The starting design was a helical minibinder of 88 residues, set against an RNA polymerase sigma-70 region 2 domain-containing protein from Desulfosporosinus. All structures and binding outcomes described here were predicted computationally, not measured.

Target sequence: MNVYITAVYTLCSSILGGAGTTEDIEECTSDVFYMAWKSVDKYDTHRAKLRTWVLMIAKYVALERRRTLMLKVNNLPFNEEIITLKIQETMFSTIEARETLQSALNTLTVQERELIYRRYFLDESIKDLVNCYGLSRQSIDNRLWRAKKSLKDFFKTRNEGG

Starting binder sequence: SPPREGDDPMIEFMRQGALGHVRAGNAPNLYVVLRFLSNFADTLPEVEQVIDIIEDLLELIEDMDDPEVREVLEELLEIFEEKRRRLQ

The two are predicted to dock like this:
């Protein structure tokens, strides 16, 4: 388990960033290993390697804790600055690439950026997004498709020297 | 130059992030980048593009002693290969 602690901590930190404290990240990390230990007899080597299985638990635990933190402490809308910075730092090691991502995200509306973040970065299901926004599945799908297209168009134009 | 036919320019941009993390040995952040792509890539050409990226990265690290990075790449490759099968 010690060999995985850094990976679990980093994944928990990535998911809880902007919503939780360092103590929340540490508690989440501890909960992941506790849950993995309790569930080890359910681990199926034919479905996943042990590391993969532990990281799947980490994703689940961190996402549930993030939902709890967002509901309990702050019911405010998407905090664009904190979440955008966390995405940039996680996705890219260079300032130039981070600035490029920011420029791409600036082509989206605030709601589109939130949907991209929640769906693609936080791995929230379409079902959860439907429930959260009170929109139809088709409406969420269409908005994600449009946001995805806008991002593709930004990078297509940039690659063509425009 | 423009991306090749079937290449998604956003996915190609994300290659930079993945490559940087591989070079730095940052397995946890590599995992997050590839998980992002697993949710972003939902058509067969997009999934095949990500598979190509992961295979290129596996080739890059073939002689490197970085078992955590290798394991992340292999794990996500398996996920994308399963996704490709479902789309075919």
């Amino acid at each position: 388990m010690n060999v995985y602690i850094t990976a679990v901590y980093t994944l928990c930190s990535s998911i809880l960033g902007g919503a939780g404290t360092t103590e929340d990240i540490e508690e989440c990390t501890s909960d992941v290993f506790y849950m993995a230990w309790k569930s080890v007899d359910k681990y199926d080597t034919h479905r996943a390697k042990l590391r993969t299985w532990v990281l799947m638990i980490a994703k689940y635990v961190a996402l549930e804790r993030r939902r709890t933190l967002m509901l309990k402490v702050n019911n405010l809308p998407f905090n664009e600055e904190i979440i955008t910075l966390k995405i940039q730092e996680t996705m890219f090691s260079t300032i130039e690439a981070r600035e490029t991502l920011q420029s791409a995200l600036n082509t989206l509306t605030v709601q589109e950026r939130e949907l991209i973040y929640r769906r693609y970065f936080l791995d929230e299901s379409i079902k959860d997004l439907v429930n959260c926004y009170g929109l139809s599945r088709q409406s969420i799908d269409n908005r994600l498709w449009r946001a995805k297209k806008s991002l593709k168009d930004f990078f297509k134009t940039r690659n063509e020297g425009g | 130059s423009p991306p090749r036919e079937g290449d998604d320019p956003m996915i190609e941009f994300m290659r930079q992030g993945a490559l940087g993390h591989v070079r730095a040995g940052n397995a946890p952040n590599l995992y997050v980048v590839l998980r992002f792509l697993s949710n972003f890539a939902d058509t067969l050409p997009e999934v095949e593009q990500v598979i190509d990226i992961i295979e290129d990265l596996l080739e890059l690290i073939e002689d490197m002693d970085d078992p955590e990075v290798r394991e992340v790449l292999e794990e996500l490759l398996e996920i994308f290969e399963e996704k490709r099968r479902r789309l075919q």

The binder's first helix laid Met10, Phe13 and Met14 against a largely nonpolar target surface that included Phe92, Leu101 and Phe155. Its second helix presented Phe36 and Phe40 to the region around the target's Tyr120, while its Asp8, Asp42 and Glu46 formed salt bridges with the target's Lys148 or Lys152. Replacements, always in the binder, were made on the best design so far, termed the working design.

With Pro9Ala/Phe13Leu/Asn29Gln, predicted binding deteriorated sharply relative to the starting design. In the first helix, Ala9 lost proline's contact with the target's Lys156, and Leu13 no longer reached its Leu101. Gln29, in the second helix, only grazed the target's Thr90. The smaller side chains may have underfilled the interface, although no single replacement could be blamed.

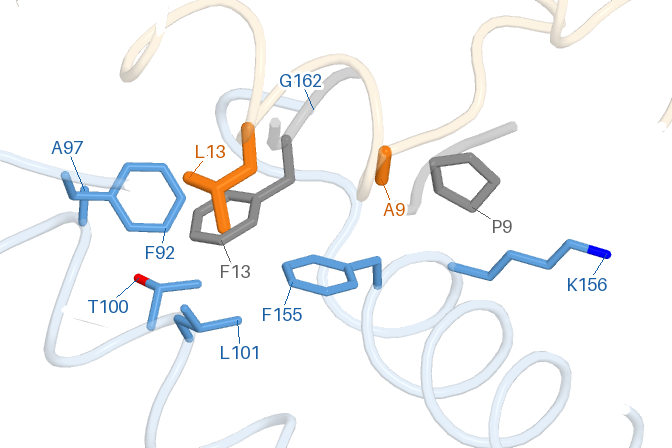
Phe13Leu and Pro9Ala near the target's Phe92, Leu101, Phe155 and Lys156, with old side chains gray, new ones orange and target residues blue. Only one of the repeated predictions is pictured each time, with dashes for its possible hydrogen bonds; the discussion ignores those that don't recur across predictions.

The Tyr31Ala/Leu57Phe variant was predicted to perform on par with the working design. Ala31, in the second helix, gave up tyrosine's contact with the target's Leu11, suggesting that it was dispensable. Position 57, in the third helix, had no stable target contact with either residue.

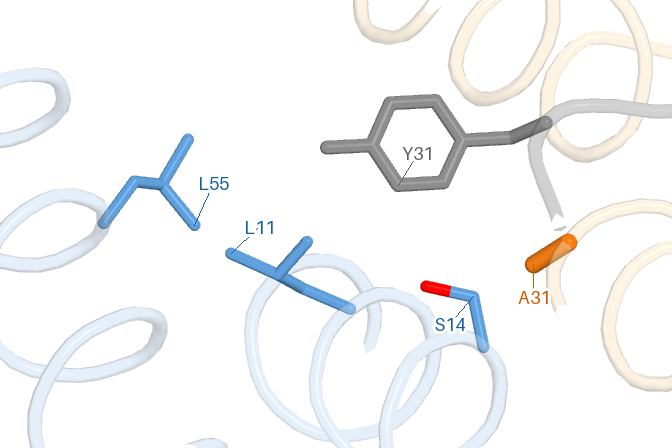
Tyr31Ala near the target's Leu11, Ser14 and Leu55.

Val33Thr/Phe40Glu, both in the second helix, made for a far worse predicted binder. Thr33 still touched the target's Met91, but Glu40 lost the ring's contacts with the target's Tyr120 and Lys152, along with a backbone hydrogen bond to Lys148. Despite the nearby lysines, an acid seemed a poor substitute for an aromatic surface.

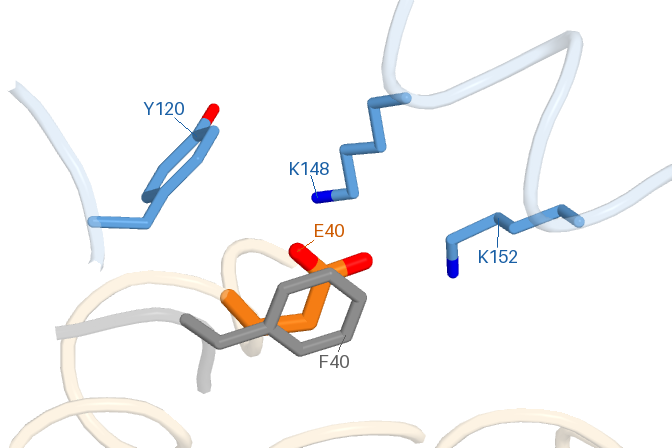
Phe40Glu beside the target's Tyr120, Lys148 and Lys152.

With Gln16His/Glu71Tyr, modelled binding held steady. His16, in the first helix, lost a marginal contact with the target's Phe92. Tyr71, in the fourth, exchanged the target's Arg51 for Arg47, Ala48, Thr52 and Met56, but this broader contact brought no evident gain.

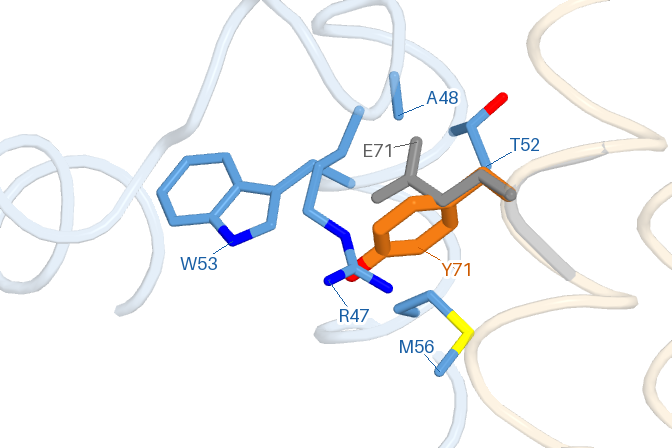
Glu71Tyr, with the old binder laid onto the new pose, near the target's Arg47, Ala48, Thr52 and Met56.

The Pro2Ala/Phe36Met/Glu71Arg variant was predicted to perform worse than the working design. Position 2, in the opening loop, stayed clear of the target, while Arg71 found a hydrogen bond to the backbone of the target's Arg47. Met36 kept phenylalanine's target partners, Met91, Tyr120 and Phe121, though a flexible chain may have fitted them less well than a flat ring. The binder's Met14 also lost the target's Phe92.

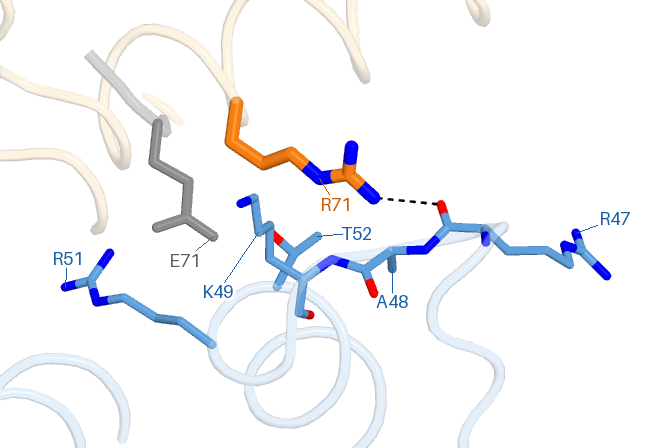
Glu71Arg near the target's Arg47, Ala48 and Arg51.

Tyr31Ile/Phe36Leu made for a worse predicted binder. Ile31 touched the target's Leu55 instead of Leu11. Leu36 retained the ring's partners, but the binder's Met14 again lost the target's Phe92. Both designs lacking Phe36 had thus declined, hinting at a preference for the ring, although neither isolated it.

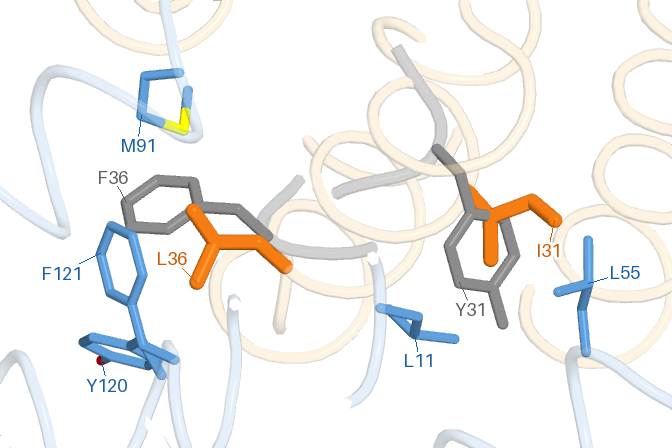
Phe36Leu and Tyr31Ile near the target's Leu55, Met91, Tyr120 and Phe121.

With Met10Phe/Tyr31Phe, predicted binding improved, and this became the working design. Phe10 preserved methionine's contacts with the target's Leu151 and Phe155 and also reached Leu101, plausibly filling that nonpolar patch more completely. Phe31 moved from the target's Leu11 to Leu55, and the fourth helix gained contacts, so the credit could not be assigned to position 10 alone.

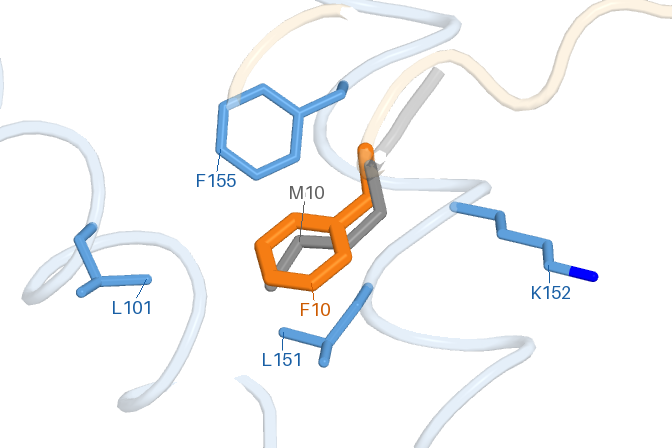
Met10Phe among the target's Leu101, Leu151 and Phe155.

The Phe13Leu/Asn29Asp/Arg35Val variant was predicted to perform far worse than the new working design. Leu13 lost the target's Ala97, Thr100 and Leu101, and Asp29 scarcely met Thr90. Val35, in the second helix, touched the target's Lys59 but forfeited arginine's hydrogen bond to the Phe121 backbone. As before, positions 13 and 29 had changed together, leaving their effects entangled.

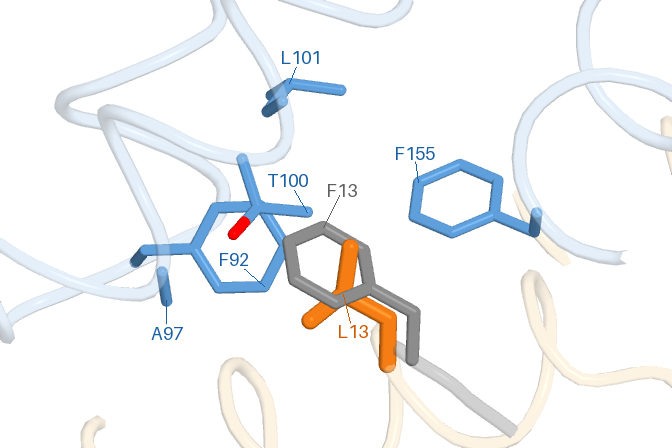
Phe13Leu beside the target's Phe92, Ala97, Thr100, Leu101 and Phe155.

Met14Leu/Phe40Tyr made for a better predicted binder and was carried forward. Leu14 still lay against the target's Met91 and Phe92, and Tyr40 kept the contacts with Tyr120 and Lys148, including the backbone hydrogen bond. These unchanged partners did not explain the gain. The pose shifted, however, bringing the binder's Arg35 against the target's Asp123 and its Asn39 against Arg119, while Phe31 left the interface.

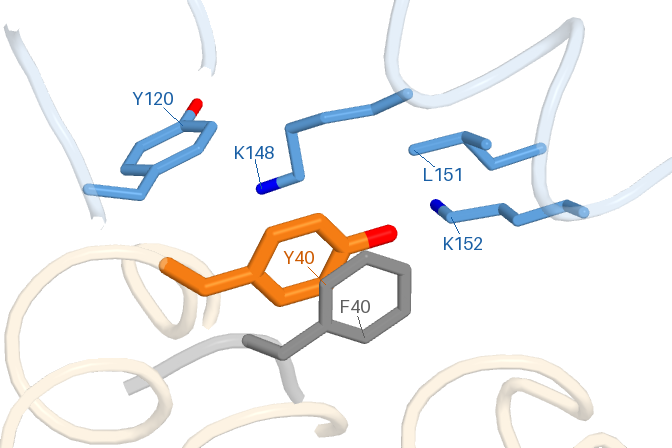
Phe40Tyr near the target's Tyr120, Lys148 and Lys152.

With Phe13Tyr/Asp42Glu/Glu71Arg, computed binding deteriorated, and the pose moved. Tyr13 hydrogen-bonded to the backbone of the target's Ala97 but lost Leu101. Glu42, in the loop after the second helix, kept the salt bridge to the target's Lys148 and added a hydrogen bond to Tyr120, while Arg71 approached the like-charged target residue Arg51. Repulsion, or a hydroxyl in a nonpolar site, may have outweighed the new bonds.

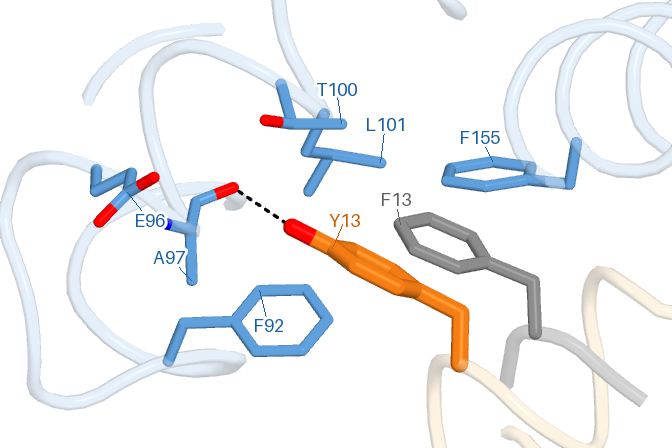
Phe13Tyr among the target's Phe92, Ala97, Thr100, Leu101 and Phe155.

The Asn29Phe/Asp42Ser variant was predicted to perform far worse than the working design. Phe29 gained no partner beyond the target's Thr90, and Ser42 reduced the salt bridge with Lys148 to a hydrogen bond. The pose shifted, and the recently acquired contacts of the binder's Arg35 and Asn39 disappeared. Either the added bulk or the lost charge could have been responsible.

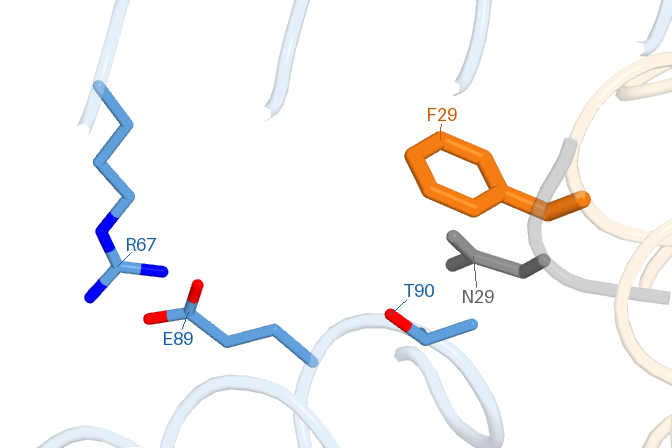
Asn29Phe near the target's Arg67, Glu89 and Thr90.

Phe31Arg/Ile61Ala/Leu76Tyr made for a better predicted binder and became the working design. Where Phe31 had made no lasting contact, the long, polar Arg31 reached the target's Ser14 and hydrogen-bonded to it. This was the most direct explanation, although Ala61 and Tyr76, in the third and fourth helices and without stable target contacts, may have acted through the binder's fold.

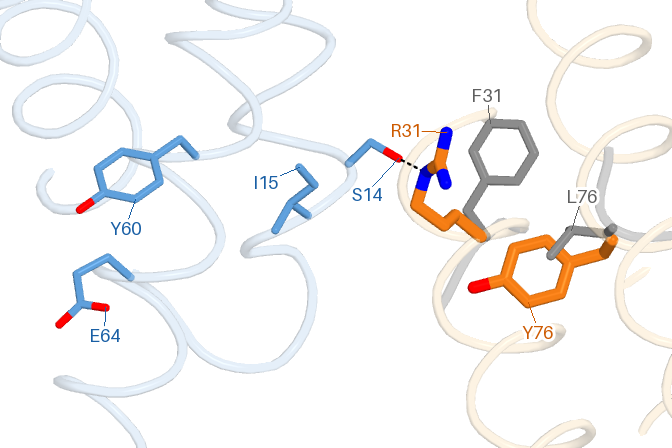
Phe31Arg and Leu76Tyr, with the target's Ser14, Ile15, Tyr60 and Glu64.

With Arg31Gln/Asn39Leu, predicted binding fell steeply. The shorter Gln31 did not reach the target's Ser14. Asn39, in the second helix, had hydrogen-bonded to the target's Arg119 and Asp123 and to the backbone at Arg119 and Tyr120. Leucine, similar in size but nonpolar, lost this network and merely rested against Tyr120.

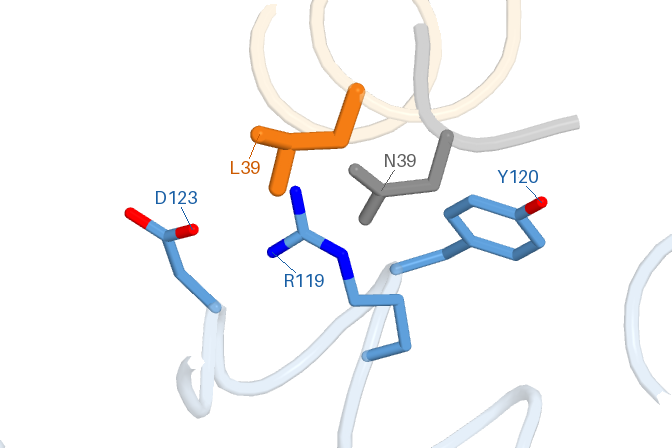
Asn39Leu beside the target's Arg119, Tyr120 and Asp123.

The Pro9Gln/Asn39Ile variant was predicted to perform far worse than the working design. Gln9 gained a hydrogen bond to the target's Asn159 but left Lys152 and Lys156. Ile39 touched the target's Arg119 and Tyr120 without hydrogen bonding. This repeated decline, now with Arg31 intact, strengthened the inference that the amide at position 39 mattered.

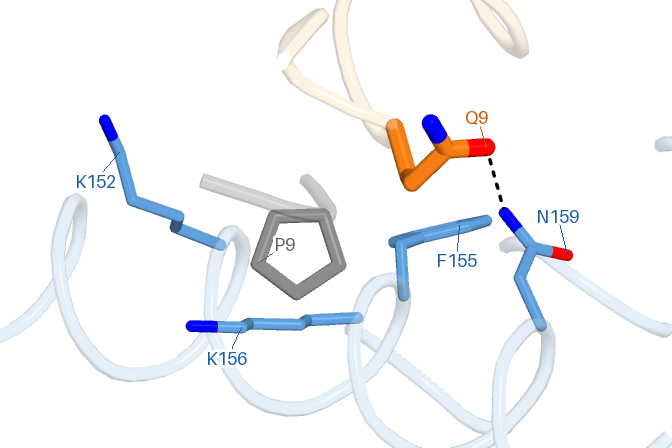
Pro9Gln near the target's Lys152, Phe155, Lys156 and Asn159.

His21Leu/Arg35Tyr made for a worse predicted binder. Leu21, in the first helix, still touched the target's Met91 but could not reproduce histidine's hydrogen bonds to the Thr90 and Met91 backbone. Tyr35 traded a hydrogen bond to the target's Gly17 backbone for one to Phe121 and removed a positive charge from beside the target's Arg66, which apparently did not compensate.

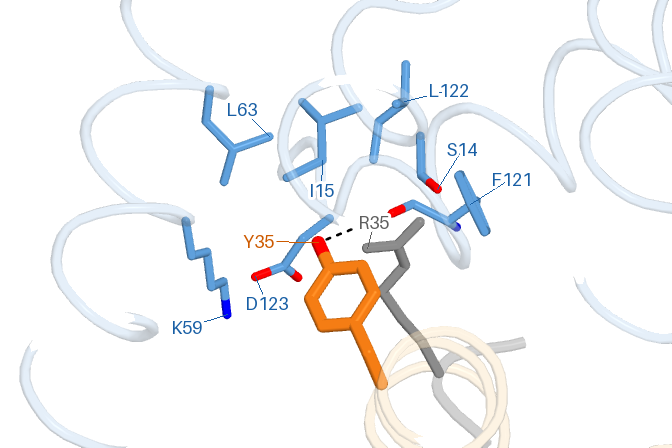
Arg35Tyr near the target's Lys59, Phe121 and Asp123.

With Leu14Met/Gly17Asn/Glu68Val, modelled binding deteriorated greatly. Met14 touched the target's Met91 as well as Phe92, and Val68, in the fourth helix, lost only a glancing contact with the target's Thr10. Asn17 introduced a side chain against the target's Phe92 and may have crowded the first helix, since the binder's His21 lost its hydrogen bond to Thr90 and Phe13 lost Leu101.

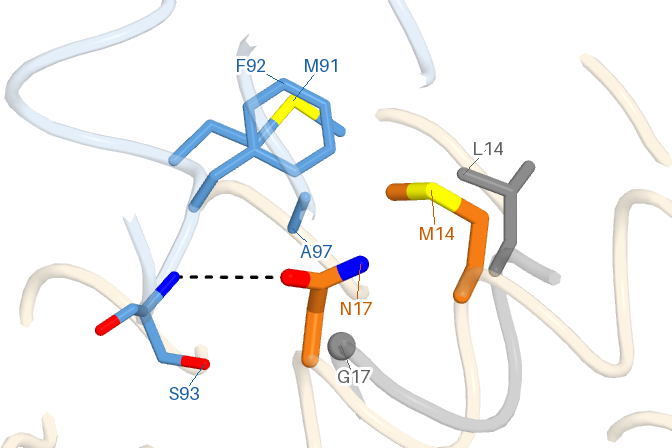
Leu14Met and Gly17Asn beside the target's Met91, Phe92, Ser93 and Ala97.

The best design overall was therefore Met10Phe/Met14Leu/Tyr31Arg/Phe40Tyr/Ile61Ala/Leu76Tyr. It was predicted to bind far better than the starting design, with a confidently modelled interface.

Final binder sequence: SPPREGDDPFIEFLRQGALGHVRAGNAPNLRVVLRFLSNYADTLPEVEQVIDIIEDLLELAEDMDDPEVREVLEEYLEIFEEKRRRLQ

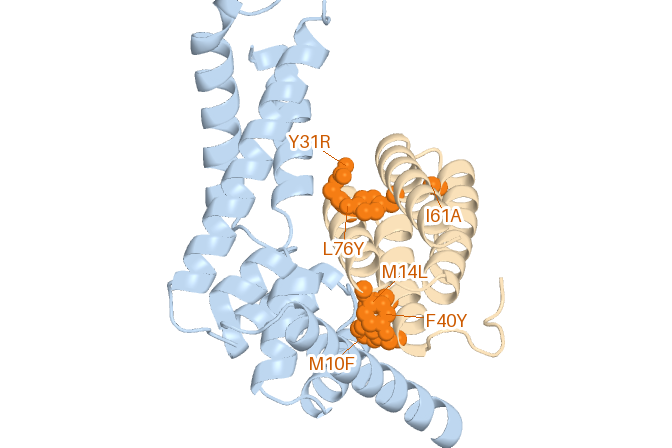
The final complex, with the target pale blue, the binder pale orange and side chains that differ from the start shown as orange spheres.

Since replacements were always combined, the preferences at individual positions remained inferences. The predictions favored a nonpolar, aromatic core on the binder's first two helices: phenylalanines at 10 and 13 against the target's Leu101 and Phe155, leucine at 14 against Phe92, phenylalanine at 36 against Met91, Tyr120 and Phe121, and tyrosine at 40 beside Tyr120 and Lys148. Around this core they favored hydrogen bonding by the binder's His21, Arg31, Arg35 and Asn39, acidic residues facing the target's Lys148 and Lys152, and retention of the binder's Pro9, Gly17 and Asn29. They disfavored designs that shrank or hydroxylated Phe13, removed the ring at 36 or 40, made 21 or 39 nonpolar, or dropped the charge at 42, and they gave no evident reward for extra contacts at position 71.